The target is N utilization substance protein B from Lihuaxuella thermophila, possibly just one domain of it: MMSRRTARETAIQTLYQMEFHPEDNDAVIRERGAGLKGPDHTFFLQLVEGVKNHTALIDSVIGRFLKAGWSVERLSSVDRAILRLSVSCSL

The starting design is an antibody Fv with a heavy and a light chain: VH: EVKLQESGPSLVKPSQTLSLTCSVTGDSNTKTNWSWIRQFPGNRLEYMGFVLYMGRAYYNPSLKSRISITRDTSKNQYYLDLNSVTTEDTAVYYCANGARSYWGQGTTVTVSS VL: DIELTQSPATLSVTPGNSVSISCRASQSDSKSFPPPDYFWYQQKSHESPRLLIKYGKIRGSGIPSRFSGSGSGTDFTLSINSVETEDLAVYFCQQQYGSIFTFGGGTKLEIK

Backbone model:
Amino acid sequence: MMSRRTARETAIQTLYQMEFHPEDNDAVIRERGAGLKGPDHTFFLQLVEGVKNHTALIDSVIGRFLKAGWSVERLSSVDRAILRLSVSCSL
Amino acid sequence: EVKLQESGPSLVKPSQTLSLTCSVTGDSNTKTNWSWIRQFPGNRLEYMGFVLYMGRAYYNPSLKSRISITRDTSKNQYYLDLNSVTTEDTAVYYCANGARSYWGQGTTVTVSS
Amino acid sequence: DIELTQSPATLSVTPGNSVSISCRASQSDSKSFPPPDYFWYQQKSHESPRLLIKYGKIRGSGIPSRFSGSGSGTDFTLSINSVETEDLAVYFCQQQYGSIFTFGGGTKLEIK
């Protein structure tokens, strides 16, 4: 059984990859999560679907904490994925 | 049906900037990425870069100092600027959606004095 | 820079037979994030490329089942079962590694 850390790392990788394939989010989630088993896969889906289903709210929260002159769109895709997951888990 | 059409000059002189437009018509997903790809004589393909639906662009490192990809979502148009061209930039230029399931027909650009 | 080696450069096949085209990625760093994805394209004469396979193994929309993709790590394969005369084309693999997309050199499939 893989750790929750592995499921969280896989979720960040998946959220990152989803930005490059916006038409194929379900396929990306399925393919990237395929190696997770049982409760780790369930946790992974909760993380990714939580961000996917609430992206606009999450991004608005991120935007309130960025420095002046910065927006969510200016973040690197890696930083955006990390912040989206972190904010989603705090809501 | 989504349709993509490249437009711009077919002949550009060395050292100039090549500027191309990709016009998108039909039902399109505004939450998609838009790519520029070129094909050299001899069929080699090169992925030039893309712009995310939120506006951030990513470029092939070999072109990074010369390339700009931008968009105007109100016109459904996507732009390629390639600075300081040489004869090595002679190619067919394509635009494509992020899934690369729709491609323009391509536009041939020759760089020659 | 990722190099993508595609082989063979040219294939000649009798209709009804099966072929495989190989794509191998050079390794620039063993700590890739995220792991790369692979795509396959078909390009017929005087046409734009057509997406065949995405994410290594998923057929694109409208792609006949005789096309399939497989592989893992740095080695990926496009298989065409029971080749048809309409399959005459150049085939390209493509790797996505983060924001970097790289094409293979192409394989010309000739029908005999």

Residues are numbered sequentially along each chain, not by an antibody convention. All structures here are computed, and so is every verdict on whether a mutation strengthens, weakens or preserves binding.

The site centers on target Y16, Q17, E19 and F20, on a helix, and the following loop, H21 to D24. The light chain also reaches target I12, Q13 and the helix bearing E31 and R32, while the heavy chain reaches target residues between E73 and R80.

## Heavy R56N, light K54G and S99F

Heavy R56 hydrogen-bonds to the backbone of target R74 and L75. Light K54 forms a salt bridge with target D24, and light S99 rests against target F20. Would heavy R56N with light K54G and S99F improve predicted binding?

No, it is a large setback. The variant cannot be placed reliably on the target. Lost polar contacts or crowding at F20 could each be responsible.

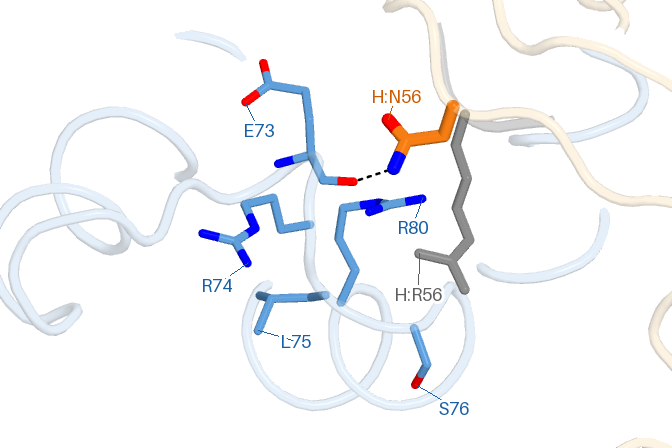
Heavy R56N near target R74 and L75, with the old side chain in gray, the new one in orange and target residues in blue. These views use one predicted model apiece and draw its polar contacts as dashes; only those that persist from model to model count as bonds in the text.

## Heavy A57E and R100M

Heavy A57 has no steady target contact, and heavy R100 only grazes target H21. True or false: A57E with R100M is predicted to favor binding.

True, and both are carried forward. Neither new residue holds the target, but heavy L52 and light F101 now meet target F20, and heavy M54 meets target E19. Heavy T32 stops packing against target E23. The benefit may be indirect, through neighboring loops settling differently.

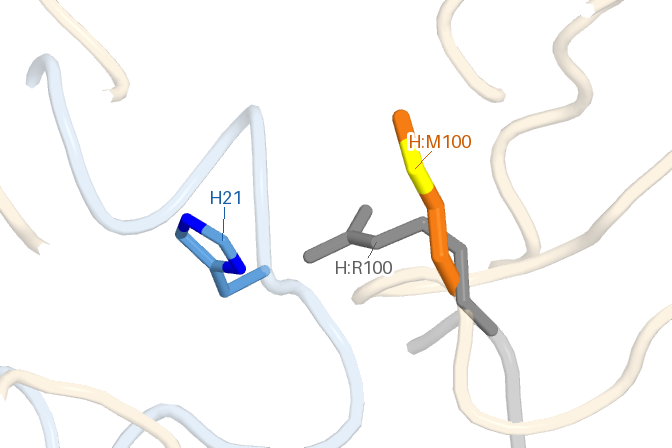
Heavy R100M beside target H21.

## Light I58E

Light I58 lies against target E31. How does I58E compare with the best design so far in predicted affinity?

It falls short. The glutamate gains a salt bridge to target R30, but the E31 contact disappears, as does light K54's packing on target D24. An acid may sit poorly beside E31, even with an arginine in reach.

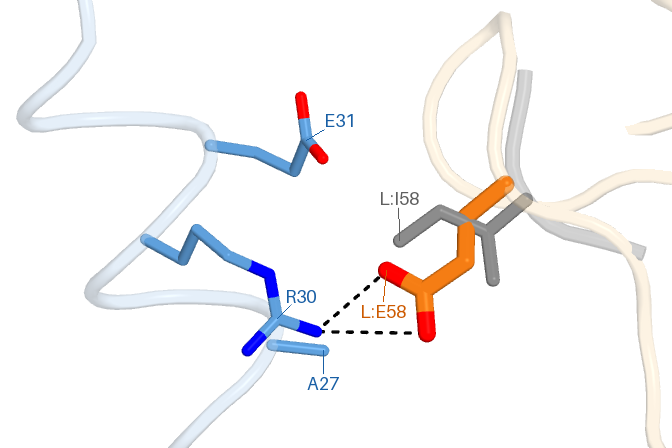
Light I58E with target A27, R30 and E31.

## Heavy Y58H, light F33Y and Q96N

Heavy Y58 lies on target F20 and hydrogen-bonds to target S77. Light F33 covers target I12, Q13, Y16 and V78, and light Q96 bonds to target Q17 and H21. Is combining heavy Y58H with light F33Y and Q96N harmful or helpful?

Very harmful, by prediction. The histidine loses S77, the asparagine loses Q17, and the tyrosine loses Y16. Heavy R56 also comes near the like-charged target R80. The shorter side chains at heavy 58 and light 96 probably cannot reach their partners, though the blame cannot be apportioned.

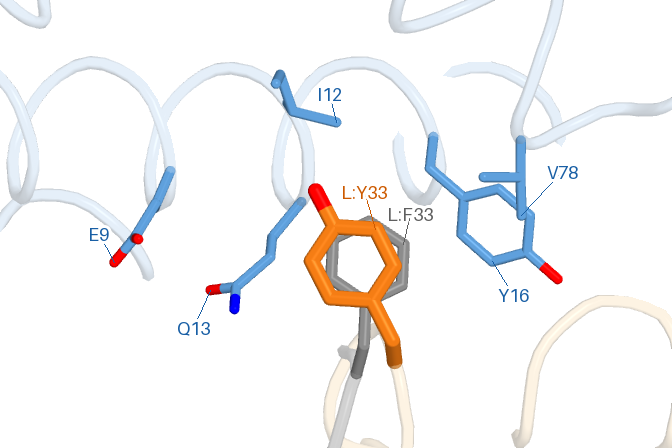
Light F33Y among target I12, Q13, Y16 and V78.

## Light S32N and K54G

Light S32 has no steady partner, while light K54 pairs with target D24. How would you describe the impact of S32N with K54G on modelled binding?

Strongly negative, most likely. No dependable pose emerges. Removing the salt bridge is the natural suspect, although S32N could also disturb its loop.

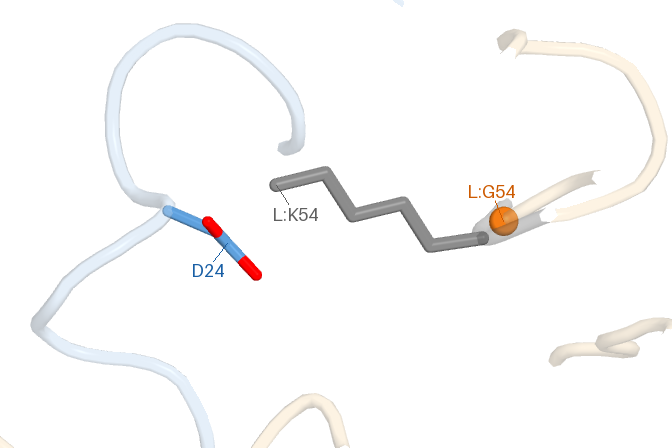
Light K54G next to target D24.

## Heavy A99S

The backbone of heavy A99 hydrogen-bonds to target E23. What is the predicted binding consequence of A99S?

Essentially unaltered binding, and the mutation is not kept. The serine only brushes E23, which suggests that the backbone bond contributes little.

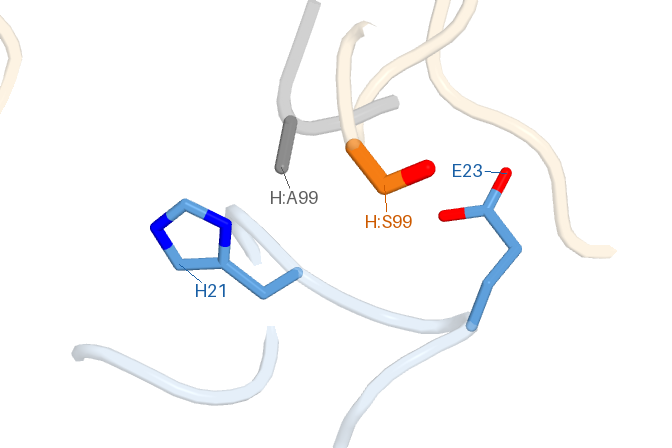
Heavy A99S near target H21 and E23.

## Heavy A99Q, light Q96S and G98W

Heavy A99 bonds to target E23, light Q96 bonds to target Q17 and H21, and light G98 skims target Y16 and F20. Would heavy A99Q with light Q96S and G98W improve on the best design so far?

No, the prediction is a severe setback, with no trustworthy pose. Serine is probably too short to replace the glutamine's bonds, and the larger residues may crowd the interface.

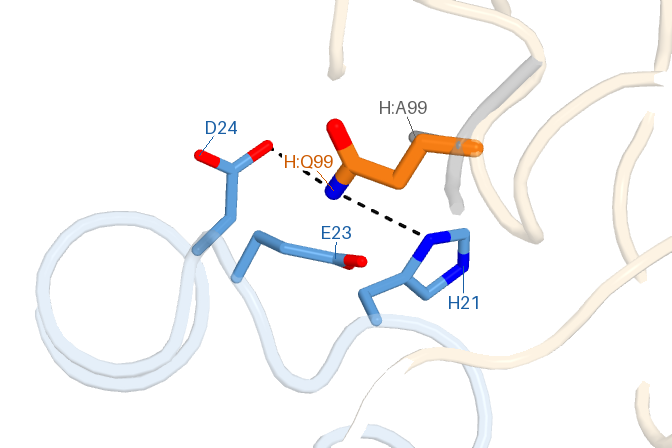
Heavy A99Q with target H21, E23 and D24.

## Light P34Y and D37E

Light P34 sits against target Q13 and Y16. Light D37 hydrogen-bonds to target Q17 and forms a salt bridge with target R32. True or false: P34Y with D37E is expected to favor binding.

False; the pair is predicted to weaken it. The tyrosine adds contact with target V78, and the glutamate keeps the salt bridge but loses Q17. Aspartate's shorter reach may be what lets it serve both partners.

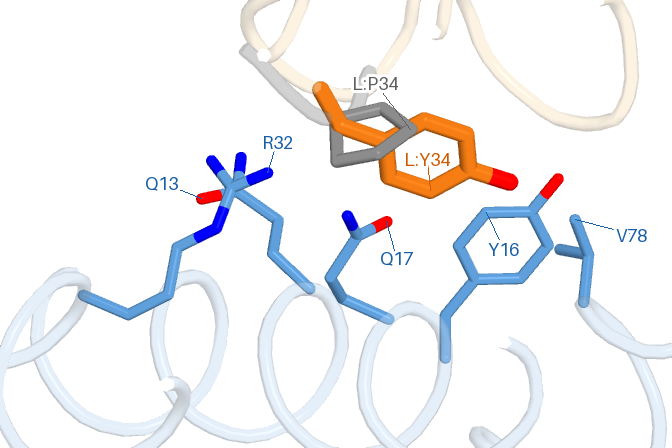
Light P34Y amid target Q13, Y16 and V78.

## Heavy F50N

Heavy F50 packs against target F20. How does F50N compare with the best design so far in computed affinity?

It outperforms that design and is carried forward. The asparagine hardly reaches F20, so the contacts do not explain the gain. Perhaps F20, which has other binder residues around it, fits better with one ring fewer nearby.

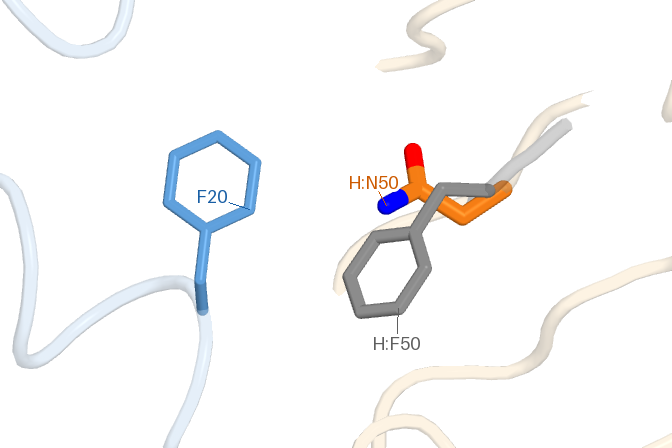
Heavy F50N beside target F20.

## Heavy M54F and light P35V

Heavy M54 lies across target E19, E73 and R80. Light P35 touches target Q13, and its backbone bonds to target R32. Are heavy M54F and light P35V together harmful or helpful?

Harmful, the prediction suggests. Both replacements keep these contacts, but heavy Y53 loses target E19, and heavy R56 loses target R74 and S76. A rigid ring in place of flexible methionine may displace its neighbors, though the proline's removal could matter too.

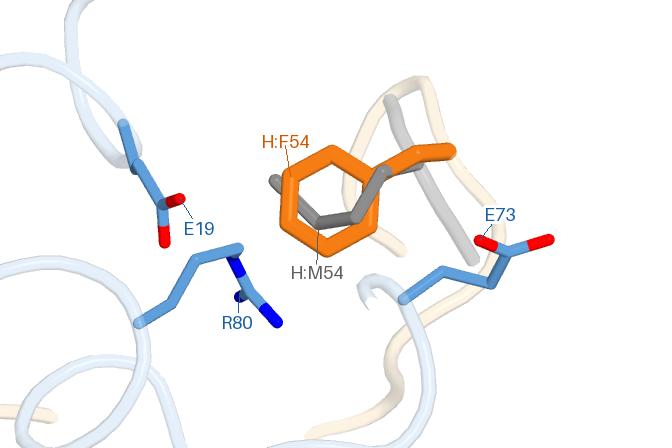
Heavy M54F with target E19, E73 and R80.

## Heavy Y53L and Y58W, light S99T

Heavy Y53 covers target E19 and P22, and heavy Y58 holds target F20 and S77. Light S99 touches F20 and bonds through its backbone to target Y16. What impact would you expect from heavy Y53L and Y58W with light S99T?

A strongly negative one, most likely. The tryptophan makes no steady contact, and the leucine and threonine only graze the target. New hydrogen bonds from heavy T32 and N97 to target E23 do not compensate. The packing around F20 seems sensitive to side-chain shape.

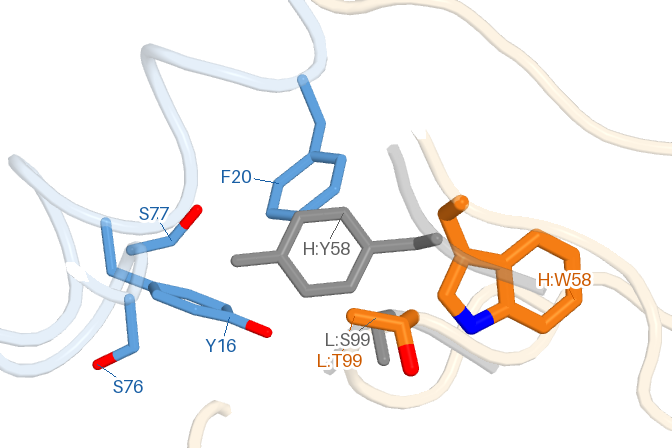
Heavy Y58W and light S99T around target Y16, F20 and S77.

## Heavy K31Y and light G98Y

Heavy K31 just reaches target P22, and light G98 skims target Y16 and F20. What do heavy K31Y and light G98Y mean for predicted binding?

Reduced binding. Heavy Y31 remains marginal, while light Y98 packs on Y16 and light F33 trades target V78 for E9. The added bulk may shift the light chain's fit more than it helps.

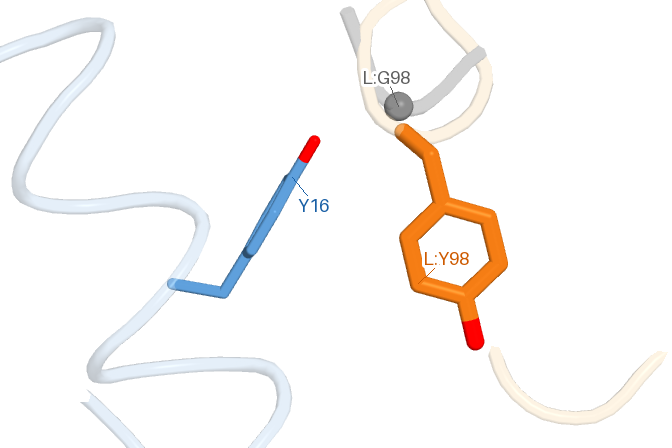
Light G98Y next to target Y16.

## Heavy T30S

Heavy T30 has no steady contact with the target. Would T30S improve predicted binding?

No, it is a lateral change and is not kept. The serine makes no steady contact either, so the missing methyl group probably matters little.

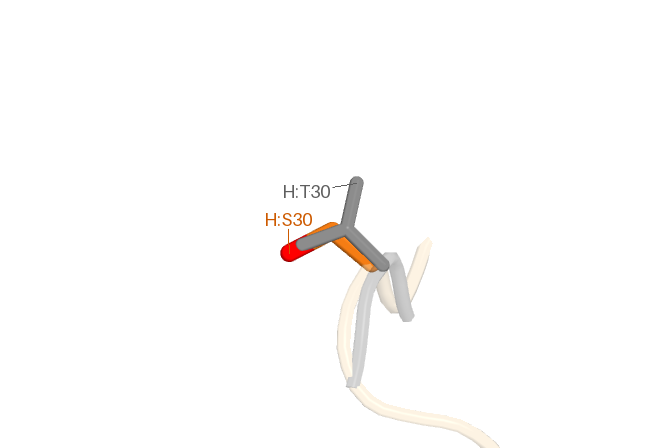
Heavy T30S, with no target residue close enough to draw.

## Heavy A99S, light P34H and Y97V

Heavy A99 bonds to target E23, light P34 lies against target Q13 and Y16, and light Y97 has no steady partner. True or false: heavy A99S with light P34H and Y97V would favor binding in the model.

True, and all three are carried forward. The histidine keeps Y16, the serine brushes E23, and the valine stays clear of the target. Light F33 leaves target V78 for E9 and gains a backbone bond to Q13, while light P35 packs on target R32 instead of bonding to it. Since A99S alone was neutral earlier, the light-chain mutations are the likelier source, perhaps by reshaping their loops.

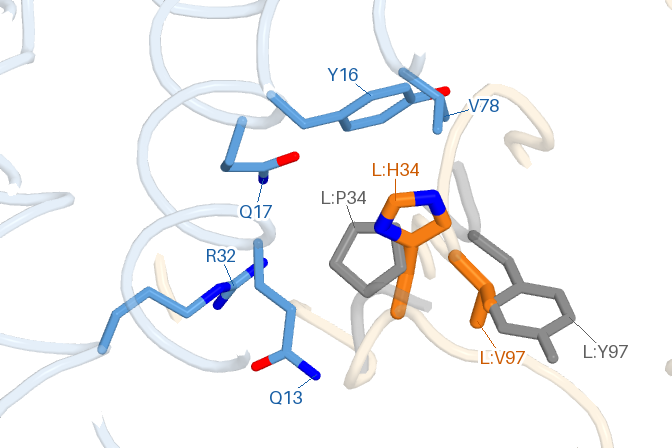
Light P34H and Y97V, with target Q13, Y16 and R32.

## Heavy N33K and Y53D, light K54F

Heavy N33 bonds to the backbone of target E19 and F20, heavy Y53 covers target E19 and P22, and light K54 pairs with target D24. How does heavy N33K and Y53D with light K54F compare with the best design so far?

Its predicted binding falls far short, and its placement is uncertain. Plausibly the lysine is too long for the backbone bonds, the aspartate repels E19, and the phenylalanine leaves D24 unpaired.

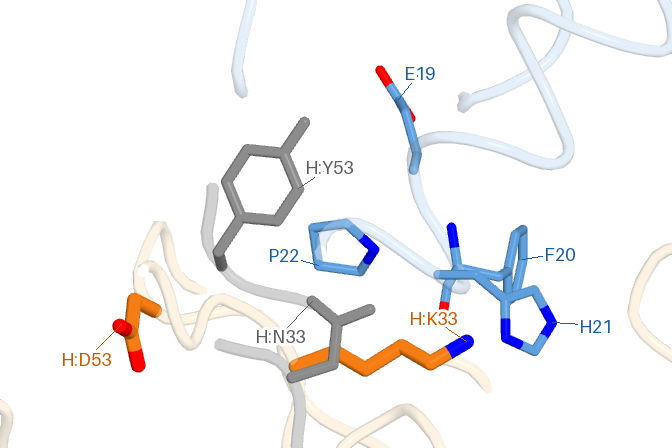
Heavy N33K and Y53D laid onto the earlier design's pose, near target E19, F20 and P22.

## Heavy Y58S, light K54T and S99L

Heavy Y58 holds target F20 and S77, light K54 holds target D24, and light S99 contacts target Y16 and F20. Is heavy Y58S with light K54T and S99L harmful or helpful?

Very harmful, according to the computation, which finds no convincing pose. Losing a ring and a salt bridge while adding bulk beside F20 offers several possible causes.

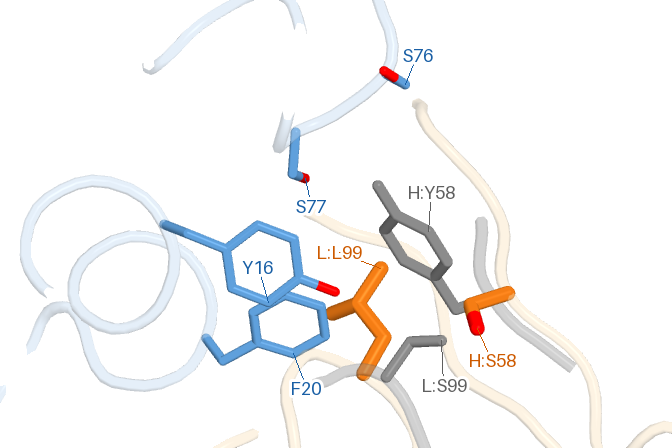
Heavy Y58S and light S99L laid onto the earlier design's pose, around target Y16, F20 and S77.

## Light D37G

Light D37 links target Q17 and R32. How would you describe the predicted impact of D37G?

Negative, most likely. Both bonds vanish, and light Y55 loses its hydrogen bond to target D24. Light P35 regains its backbone bond to R32, but that seems a poor substitute for the carboxylate.

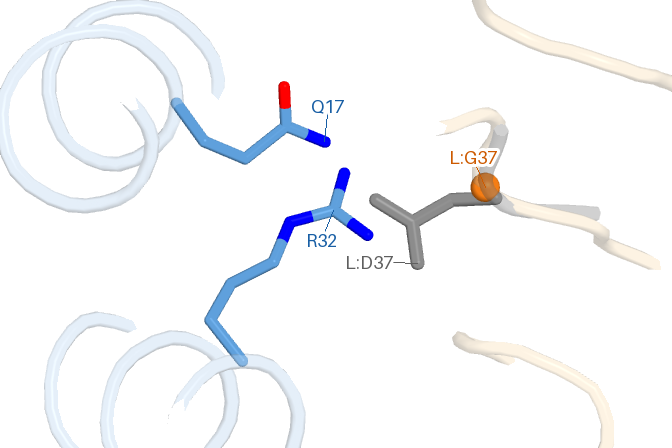
Light D37G with target Q17 and R32.

## What the predictions favor

The best design overall carries heavy F50N, A57E, A99S and R100M with light P34H and Y97V. It has a confidently modelled interface and is predicted to bind far better than the start.

Its sequences are: VH: EVKLQESGPSLVKPSQTLSLTCSVTGDSNTKTNWSWIRQFPGNRLEYMGNVLYMGREYYNPSLKSRISITRDTSKNQYYLDLNSVTTEDTAVYYCANGSMSYWGQGTTVTVSS VL: DIELTQSPATLSVTPGNSVSISCRASQSDSKSFHPPDYFWYQQKSHESPRLLIKYGKIRGSGIPSRFSGSGSGTDFTLSINSVETEDLAVYFCQQQVGSIFTFGGGTKLEIK

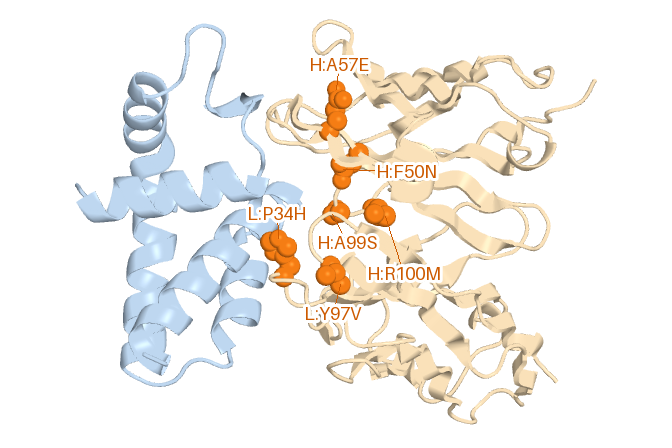
The whole final complex, with the target in pale blue, the binder in pale orange and side chains that differ from the start as orange spheres.

The predictions favor a close but uncrowded fit around target F20, supplied by heavy L52 and Y58 and light S99 and F101, with asparagine preferred to phenylalanine at heavy 50. Heavy Y53 and flexible M54 cover target E19, light F33 covers target I12 and Q13, and light Y55 lies along target H21 to V28.

They also favor polar side chains of the right reach: aspartate at light 37 for target Q17 and R32, glutamine at light 96 for Q17 and H21, lysine at light 54 for D24, tyrosine at heavy 58 for S77, and asparagine at heavy 33 for the E19 and F20 backbone. Of these, only light 37 was changed alone, so the others rest on combined mutations.

The predictions discourage losing these partners, placing an acid at light 58 beside target E31, and, less certainly, enlarging light 98 or 99. The gains came at positions with little or no final target contact, light 34 aside, so the favored course is to preserve the main contacts and adjust the residues around them.